A phenylalanine, ringed by side chains from two binder helices, marks this mostly helical site on a bAvd-like domain-containing protein from the unclassified Parcubacteria group. The structures here are computed and every outcome is inferred from them, with nothing measured.

Target sequence, possibly one domain of the protein: MTPPDKTPSVILKIRLLHKELYTIGHKLSKRDKLGIHASVEKCCLELFSMVIAAAFTHRQDKNKIVLLKTARVRCEMLANLMRTEHELGIIAEETYLHISSQMVGIGKDLNGWITYQTQKKS

Starting minibinder, 84 residues: DRYDQVKDLANSDTWQDYDKQYGGDDYKKAKKKMEKLMSMNKEELEKAAEKTRKEMSKVSNPASFFGLALVAAAIMILLFDFDD

Modelled complex:
């Protein structure tokens, strides 16, 4: 019924995304790494931390949905930042499409988790 | 680097805003505990994670909850790096 206590699959997806974004950062100019890409990594870390915290939270705790909804907003913010990096020519189209695909998957997982969390009373 | 990730998390405006929104000053206490976590070995972190999970189940105060939630997130980030 609830996700596994230890490591829900969406946490692993976000961990992988975070490592990939960090690797991308190493390939960027100093200006971009310390500028917009720093915002990308910060946003991803916040997303990661909110989802981890939600996994630690009992299903019946009202604060769990707050964490999950905040995470969903961070996922959308990250998508917008990645679009901006692509539009500015900071990352190649292939890199952007790959990251975008991962973010779509994470977003779908979060939507499903939020839906599950809101249906538990039925 | 796991230490950089925890330091960045400790300075997160999002987490700090949750603490302030609910009228607590527990964010400073959570931030200090996160600094101590960075010196812990894997076994100590696993113990801290279980203790934090139990404490989160007992808390009725939202400000105390989000402080514990932040600590829980930091612990798991550190534990993931031991598996790398």
């Amino acid at each position: 019924m609830t996700p596994p206590d230890k490591t829900p699959s969406v946490i692993l997806k976000i961990r992988l995304l975070h490592k990939e974004l960090y690797t991308i950062g190493h390939k960027l100019s100093k200006r971009d790494k310390l500028g917009i890409h720093a915002s990308v990594e910060k946003c991803c870390l916040e997303l990661f931390s909110m989802v981890i915290a939600a996994a630690f939270t009992h299903r019946q705790d009202k604060n769990k949905i707050v964490l999950l909804k905040t995470a969903r907003v961070r996922c959308e913010m990250l998508a917008n930042l990645m679009r901006t990096e692509h539009e500015l020519g900071i990352i190649a189209e292939e890199t952007y499409l790959h990251i975008s695909s991962q973010m779509v998957g994470i977003g779908k997982d979060l939507n499903g988790w939020i839906t599950y969390q809101t249906q538990k009373k039925s | 680097d796991r230490y950089d990730q925890v330091k960045d998390l400790a300075n997160s405006d999002t987490w700090q805003d949750y603490d302030k929104q609910y009228g607590g000053d527990d964010y400073k206490k959570a931030k200090k505990k996160m600094e101590k976590l960075m010196s812990m070995n894997k076994e100590e972190l696993e113990k801290a994670a279980e203790k934090t999970r139990k404490e989160m189940s007992k808390v009725s105060n939202p400000a105390s909850f989000f402080g514990l939630a932040l600590v829980a997130a930091a612990i798991m980030i550190l534990l993931f790096d031991f598996d790398d």

That phenylalanine is target F56. Every change is made in the binder, on top of the best design so far, called the template.

Q: Could S57D/A69Q boost the binder's predicted affinity for the target?

A: No, it likely reduces binding sharply. In the template, S57 in helix 4 rests against target H58, and A69 in helix 5 grazes target A53. The new design has no reliable pose. Glutamine may need more room than alanine leaves, but the added charge at 57 could also be responsible.

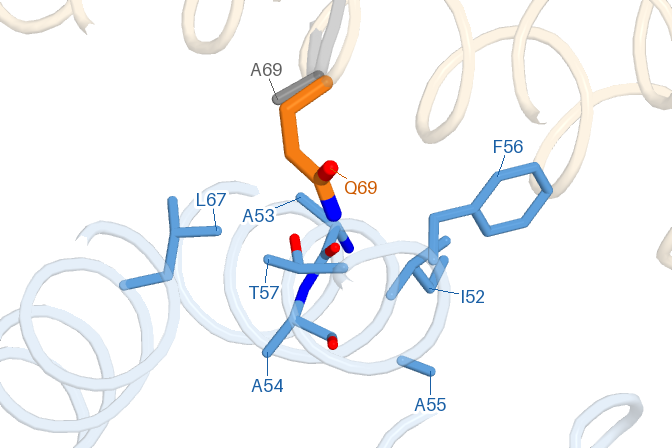
A69Q overlaid near target A53, F56 and L67, with the old side chain gray, the new one orange and target residues blue. Each close-up shows one of several predicted models, with close polar atoms joined by dashes; the text goes by what most predictions agree on, which may be fewer bonds.

Q: True or false: with D83M, the binder is no longer predicted to bind as well as the template.

A: False; it is predicted to bind better, and becomes the template. Neither residue at this helix 5 position holds a steady contact with the target. Elsewhere, binder L9, T14 and R53 gain packing against target L45, E46 and M1, respectively. Removing a charge from the binder's acidic tail may help indirectly.

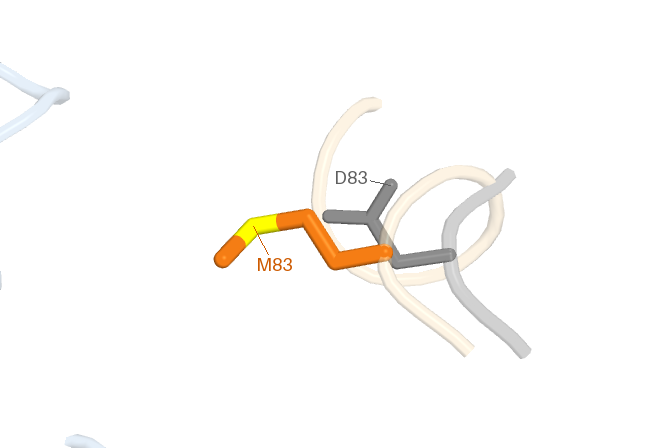
D83M, with no target residue close enough to draw.

Q: Predict the outcome of I75V/D81G on complex formation.

A: Complex formation is predicted to be favoured, and both changes are carried forward. In helix 5, position 75 has no lasting target contact before or after, and glycine drops D81's faint touch on target R15. Binder Q5 gains a hydrogen bond to target H18 and packing on target L45, while the recent contacts of binder L9 and R53 disappear. The changed side chains offer no direct explanation.

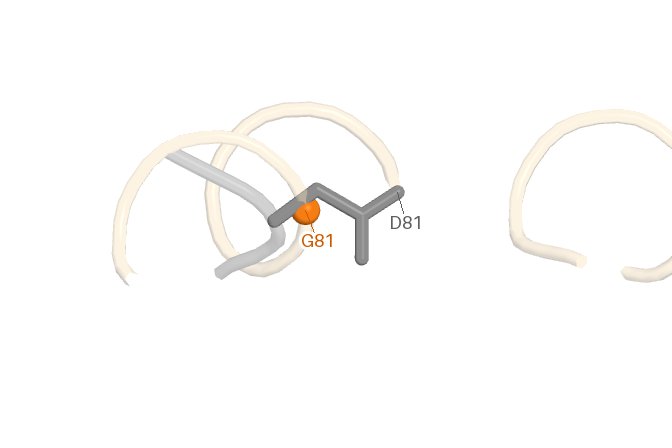
D81G, with no target residue within drawing range.

Q: Could L9F/Y18K/F65L/F80L strengthen predicted binding?

A: No, binding likely falls steeply, and no dependable pose emerges. In the template, L9 lies on target S49, and Y18 covers target M50, V66 and T70. F65 sits against target T57, D61, N63 and L67, and F80 against target I11, R15 and F48. Losing so much aromatic surface is a plausible cause, though no single change can be blamed.

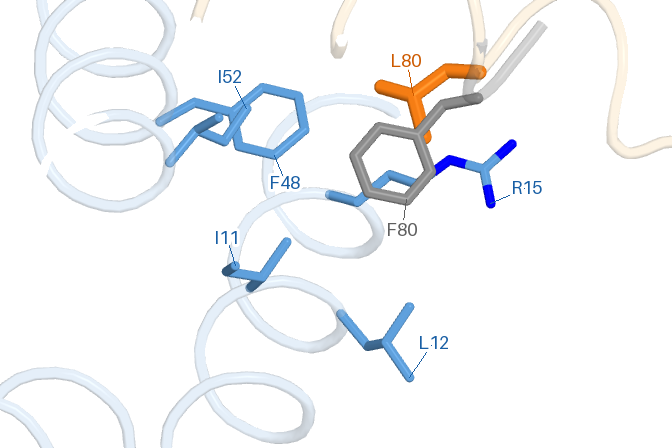
F80L overlaid beside target I11, R15 and F48.

Q: True or false: L9M/S12P leaves the binder with weaker predicted binding than the template.

A: True, it is expected to bind far less well, and its placement is uncertain. Methionine replaces the helix 1 leucine lying on target S49. Proline removes the loop serine that hydrogen-bonds to target E46, and its rigid backbone may also distort the turn into helix 2.

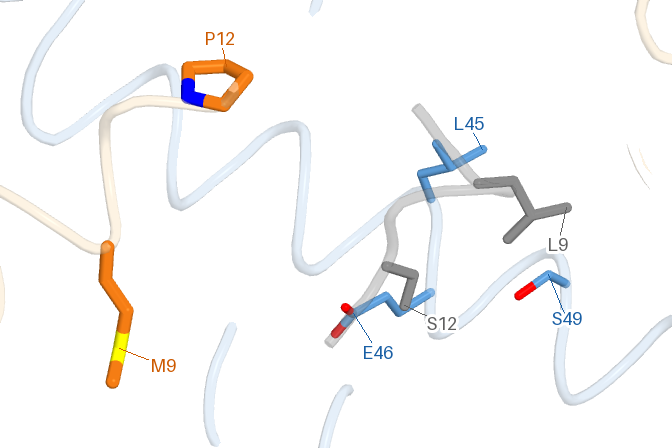
L9M/S12P overlaid beside target L45, E46 and S49.

Q: What is the predicted effect of T14Y/A73V on complex formation?

A: It is predicted to be strongly disfavoured. Template T14, in helix 2, hydrogen-bonds to target E46 and R74 and touches M50, while A73, in helix 5, fits against target S49 and I52. The binder now adopts another pose, with Y14 on target L12 and R15 and V73 on target G35. Either larger side chain may crowd the original fit.

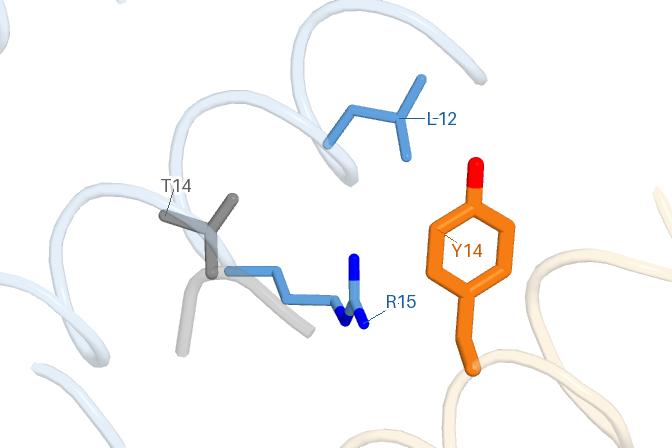
T14Y in an overlay with target L12 and R15.

Q: Could A69K/A72Y/M76S/F80Y raise predicted affinity?

A: No, it likely lowers it greatly, leaving no credible pose. All these changes fall in helix 5. Long or bulky residues replace the alanines facing target A53 and F56, serine removes M76's packing on target I52 and F56, and tyrosine brings a hydroxyl toward target I11 and F48. Crowding and lost nonpolar contact could both contribute.

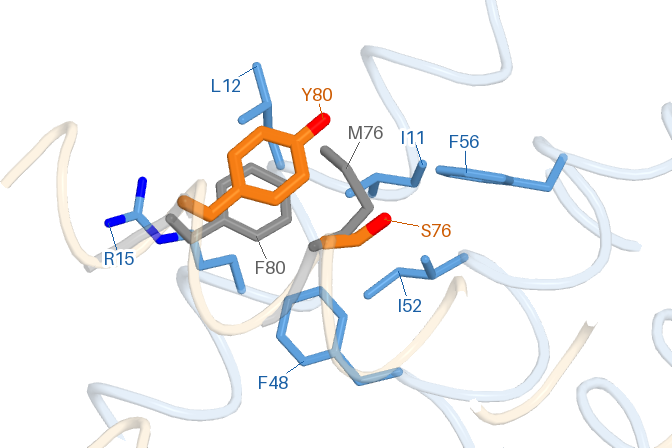
F80Y and M76S overlaid near target I11, F48, I52 and F56.

Q: True or false: with F65E/F80A, predicted binding falls below the template's.

A: False; it is predicted to bind about as well, and the template stays. The pose is different, however. E65 leaves the patch around target L67 to hydrogen-bond with target H18 and pack on L45, close to the like charge of target E41. A80 moves from the target F48 region to target N63. This tie therefore does not show that the original pose can spare its phenylalanines.

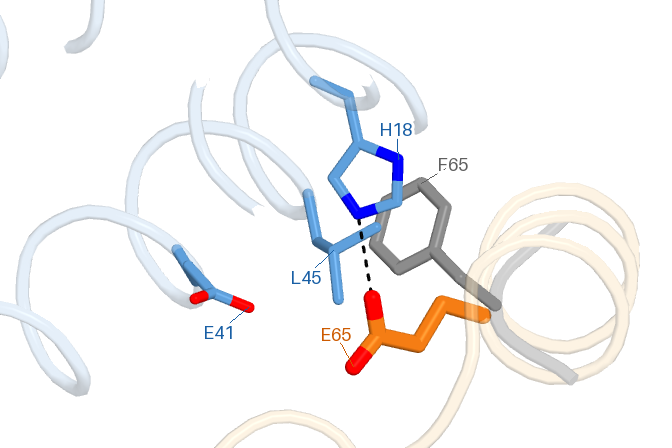
F65E in an overlay with target H18, E41 and L45.

Q: Predict how W15Q/F80Y affects complex formation.

A: It is predicted to be heavily disfavoured, with no settled pose. Template W15, in helix 2, hydrogen-bonds to target S49 and spreads over M50, A53 and L67. Glutamine can donate a hydrogen bond but lacks that broad ring. Tyrosine again adds polarity near target I11 and F48, so the causes cannot be separated.

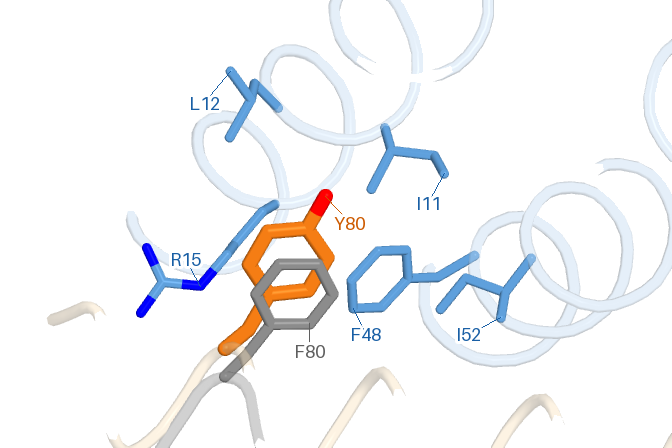
F80Y beside target I11, R15 and F48.

Q: Could W15F/F80E improve predicted binding?

A: No, it likely weakens binding greatly, and the binder cannot be placed reliably. Phenylalanine keeps a ring at 15 but cannot hydrogen-bond to target S49. Glutamate at 80 might seem suited to target R15, yet it puts a charge where a ring lay against nonpolar target I11 and F48.

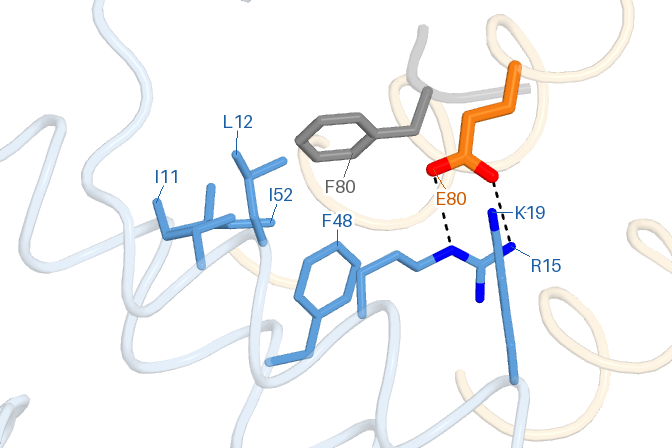
F80E among target I11, R15, K19 and F48.

Q: True or false: with Q5M/T14I, the binder is expected to bind less well than the template.

A: True, and by a wide margin. The pose changes: position 5, in helix 1, moves from target H18 and L45 to target L12. Position 14 leaves target E46 and R74 for H18, K19 and Y22. Isoleucine lacks threonine's hydroxyl, which may matter, but neither change is tested alone.

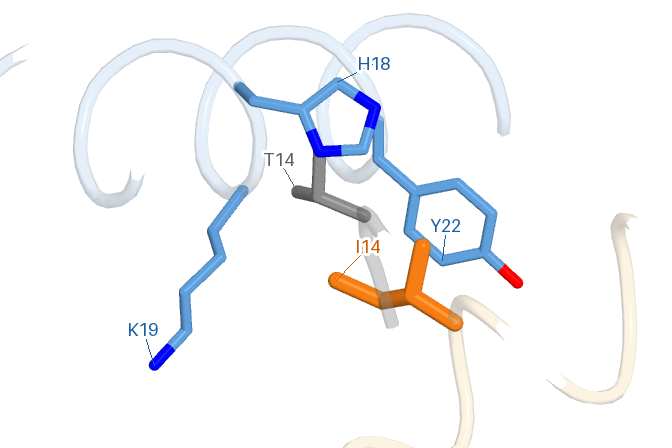
T14I in an overlay with target H18, K19 and Y22.

Q: How is complex formation predicted to respond to T14L/W15F?

A: It is predicted to be strongly disfavoured, and the pose shifts. L14 keeps only the packing on target M50, and F15 has no stable target contact. Binder S12 loses its hydrogen bond to target E46, and binder Y18 comes off target M50 and V66. Helix 2 seems to loosen, perhaps for want of its tryptophan.

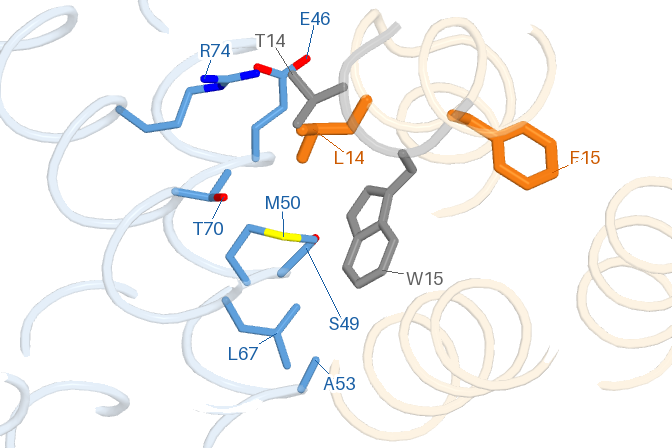
T14L/W15F near target E46, S49, M50 and R74.

Q: Could Y18L/R53H/A69D/A72W tighten predicted binding?

A: No, binding likely drops sharply, without a trustworthy pose. Leucine cannot make Y18's hydrogen bond to target T70. R53 and A72 both lie against target F56, where tryptophan may not fit, and aspartate brings a charge beside target A53. Any of these could contribute.

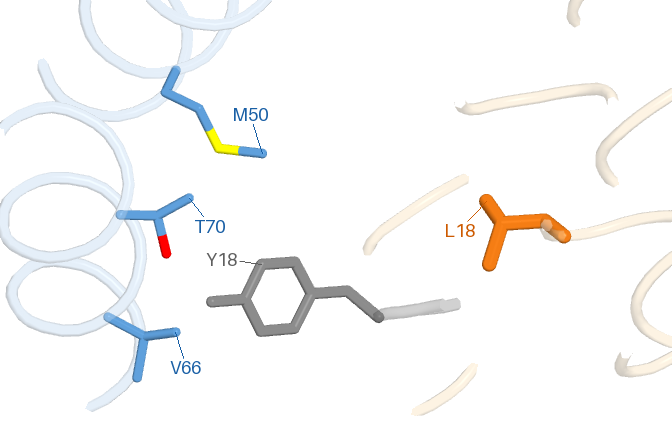
Y18L overlaid beside target M50, V66 and T70.

Q: True or false: Q5M/N41S lowers predicted binding relative to the template.

A: False; it is predicted to bind better, and becomes the template. M5 gives up glutamine's hydrogen bond to target H18, keeps the packing on H18 and L45, and reaches target F48. A flexible nonpolar chain plausibly suits that patch, so the earlier Q5M/T14I loss may owe more to isoleucine. Loop position 41 makes no steady target contact either way, but an indirect contribution remains possible.

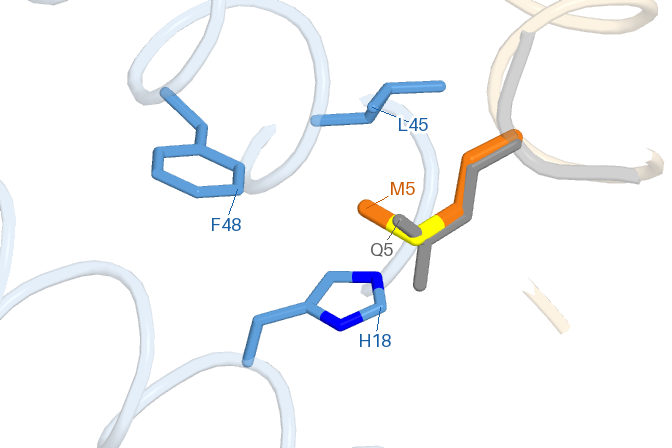
Q5M against target H18, L45 and F48.

Q: Predict the outcome of T14L/F80L on complex formation.

A: It is predicted to be greatly disfavoured. The pose shifts, taking position 14 from the target E46 region to target H18, K19 and Y22. L80 touches target P8 in place of I11, R15 and F48. Binder W15 also loses target A53, and binder F66 loses target V66. Leucine may be too small to replace the ring at 80, though it is not tested alone.

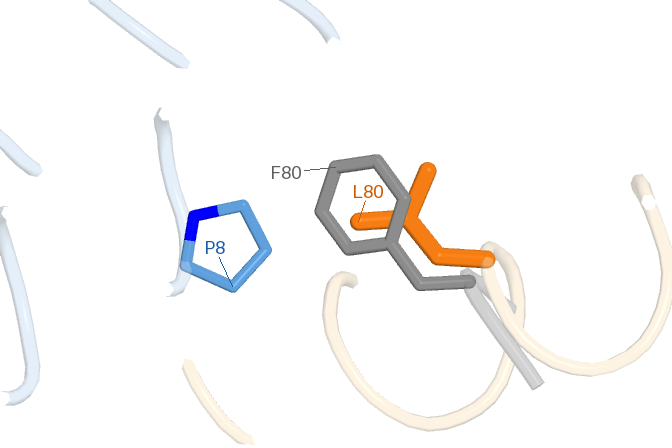
F80L in an overlay with target P8.

Q: Could T14N boost predicted affinity?

A: No, it likely reduces binding. N14 still packs on target E46 and R74 and hydrogen-bonds to R74, but loses the hydrogen bond to E46 and the contact with target M50. This isolated change suggests that polarity alone is not enough here.

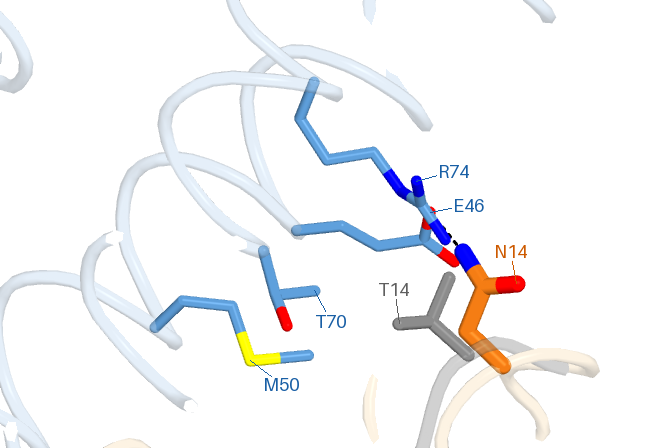
T14N among target E46, M50, T70 and R74.

Q: True or false: with T14L/D17E/Y18F/M76G, the binder is no longer predicted to match the template.

A: False; it is predicted to bind better, and all these changes are kept. L14 packs on target E46, M50, T70 and R74, and its backbone hydrogen-bonds to E46. Position 17 still has no steady target contact, and F18 keeps target M50 but gives up V66 and T70. G76 only brushes target I52, where methionine also reached target P3 and F56. Binder S12 gains packing on target E46 and binder T52 on target F56, while binder W15 loses target A53. Unlike the earlier T14L designs, this one retains both W15 and F80, which may let the leucine settle. No single change earns the credit.

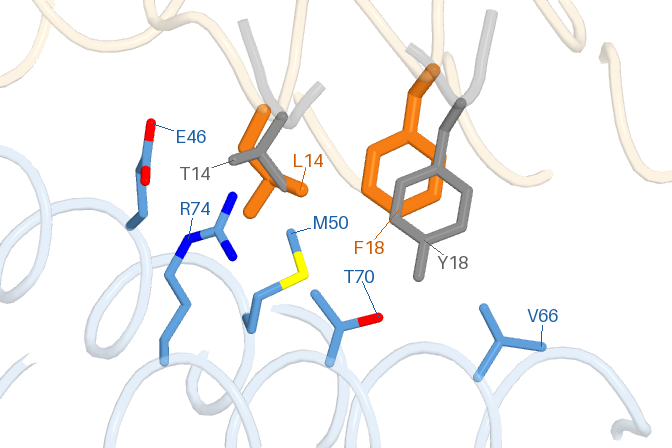
T14L and Y18F near target E46, M50, T70 and R74.

That design is the best overall, with a confidently modelled interface and far better predicted binding than the start. It carries Q5M/T14L/D17E/Y18F/N41S/I75V/M76G/D81G/D83M.

Final sequence: DRYDMVKDLANSDLWQEFDKQYGGDDYKKAKKKMEKLMSMSKEELEKAAEKTRKEMSKVSNPASFFGLALVAAAVGILLFGFMD

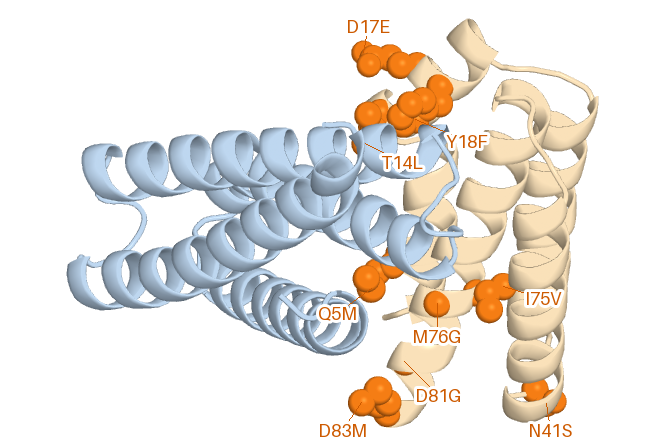
The final complex, with the target pale blue, the binder pale orange and side chains that differ from the start as orange spheres.

The predictions favor a broad, largely nonpolar interface. Binder W15 supplies a large ring and a hydrogen bond at target S49 and M50. Binder F80 covers target I11, L12 and R15, and binder F65 and F66 meet around target L67. Methionine suits binder position 5, beside target L45 and F48. Position 14 takes threonine or, in the final context, leucine, both reaching target E46 and M50, while position 18 keeps an aromatic ring on target M50. Binder A49, T52, R53, M56 and A72 surround target F56. At the edges, binder D13 forms a salt bridge with target K42, and binder D84 with target R15 and K19, next to where binder M83 now packs on R15.

The predictions also favor keeping small alanines at binder positions 69, 72 and 73, and avoiding proline at 12, asparagine at 14, and replacements for W15 or F80. Apart from T14N, these cautions rest on combined changes, so they point to likely risks without proving individual causes.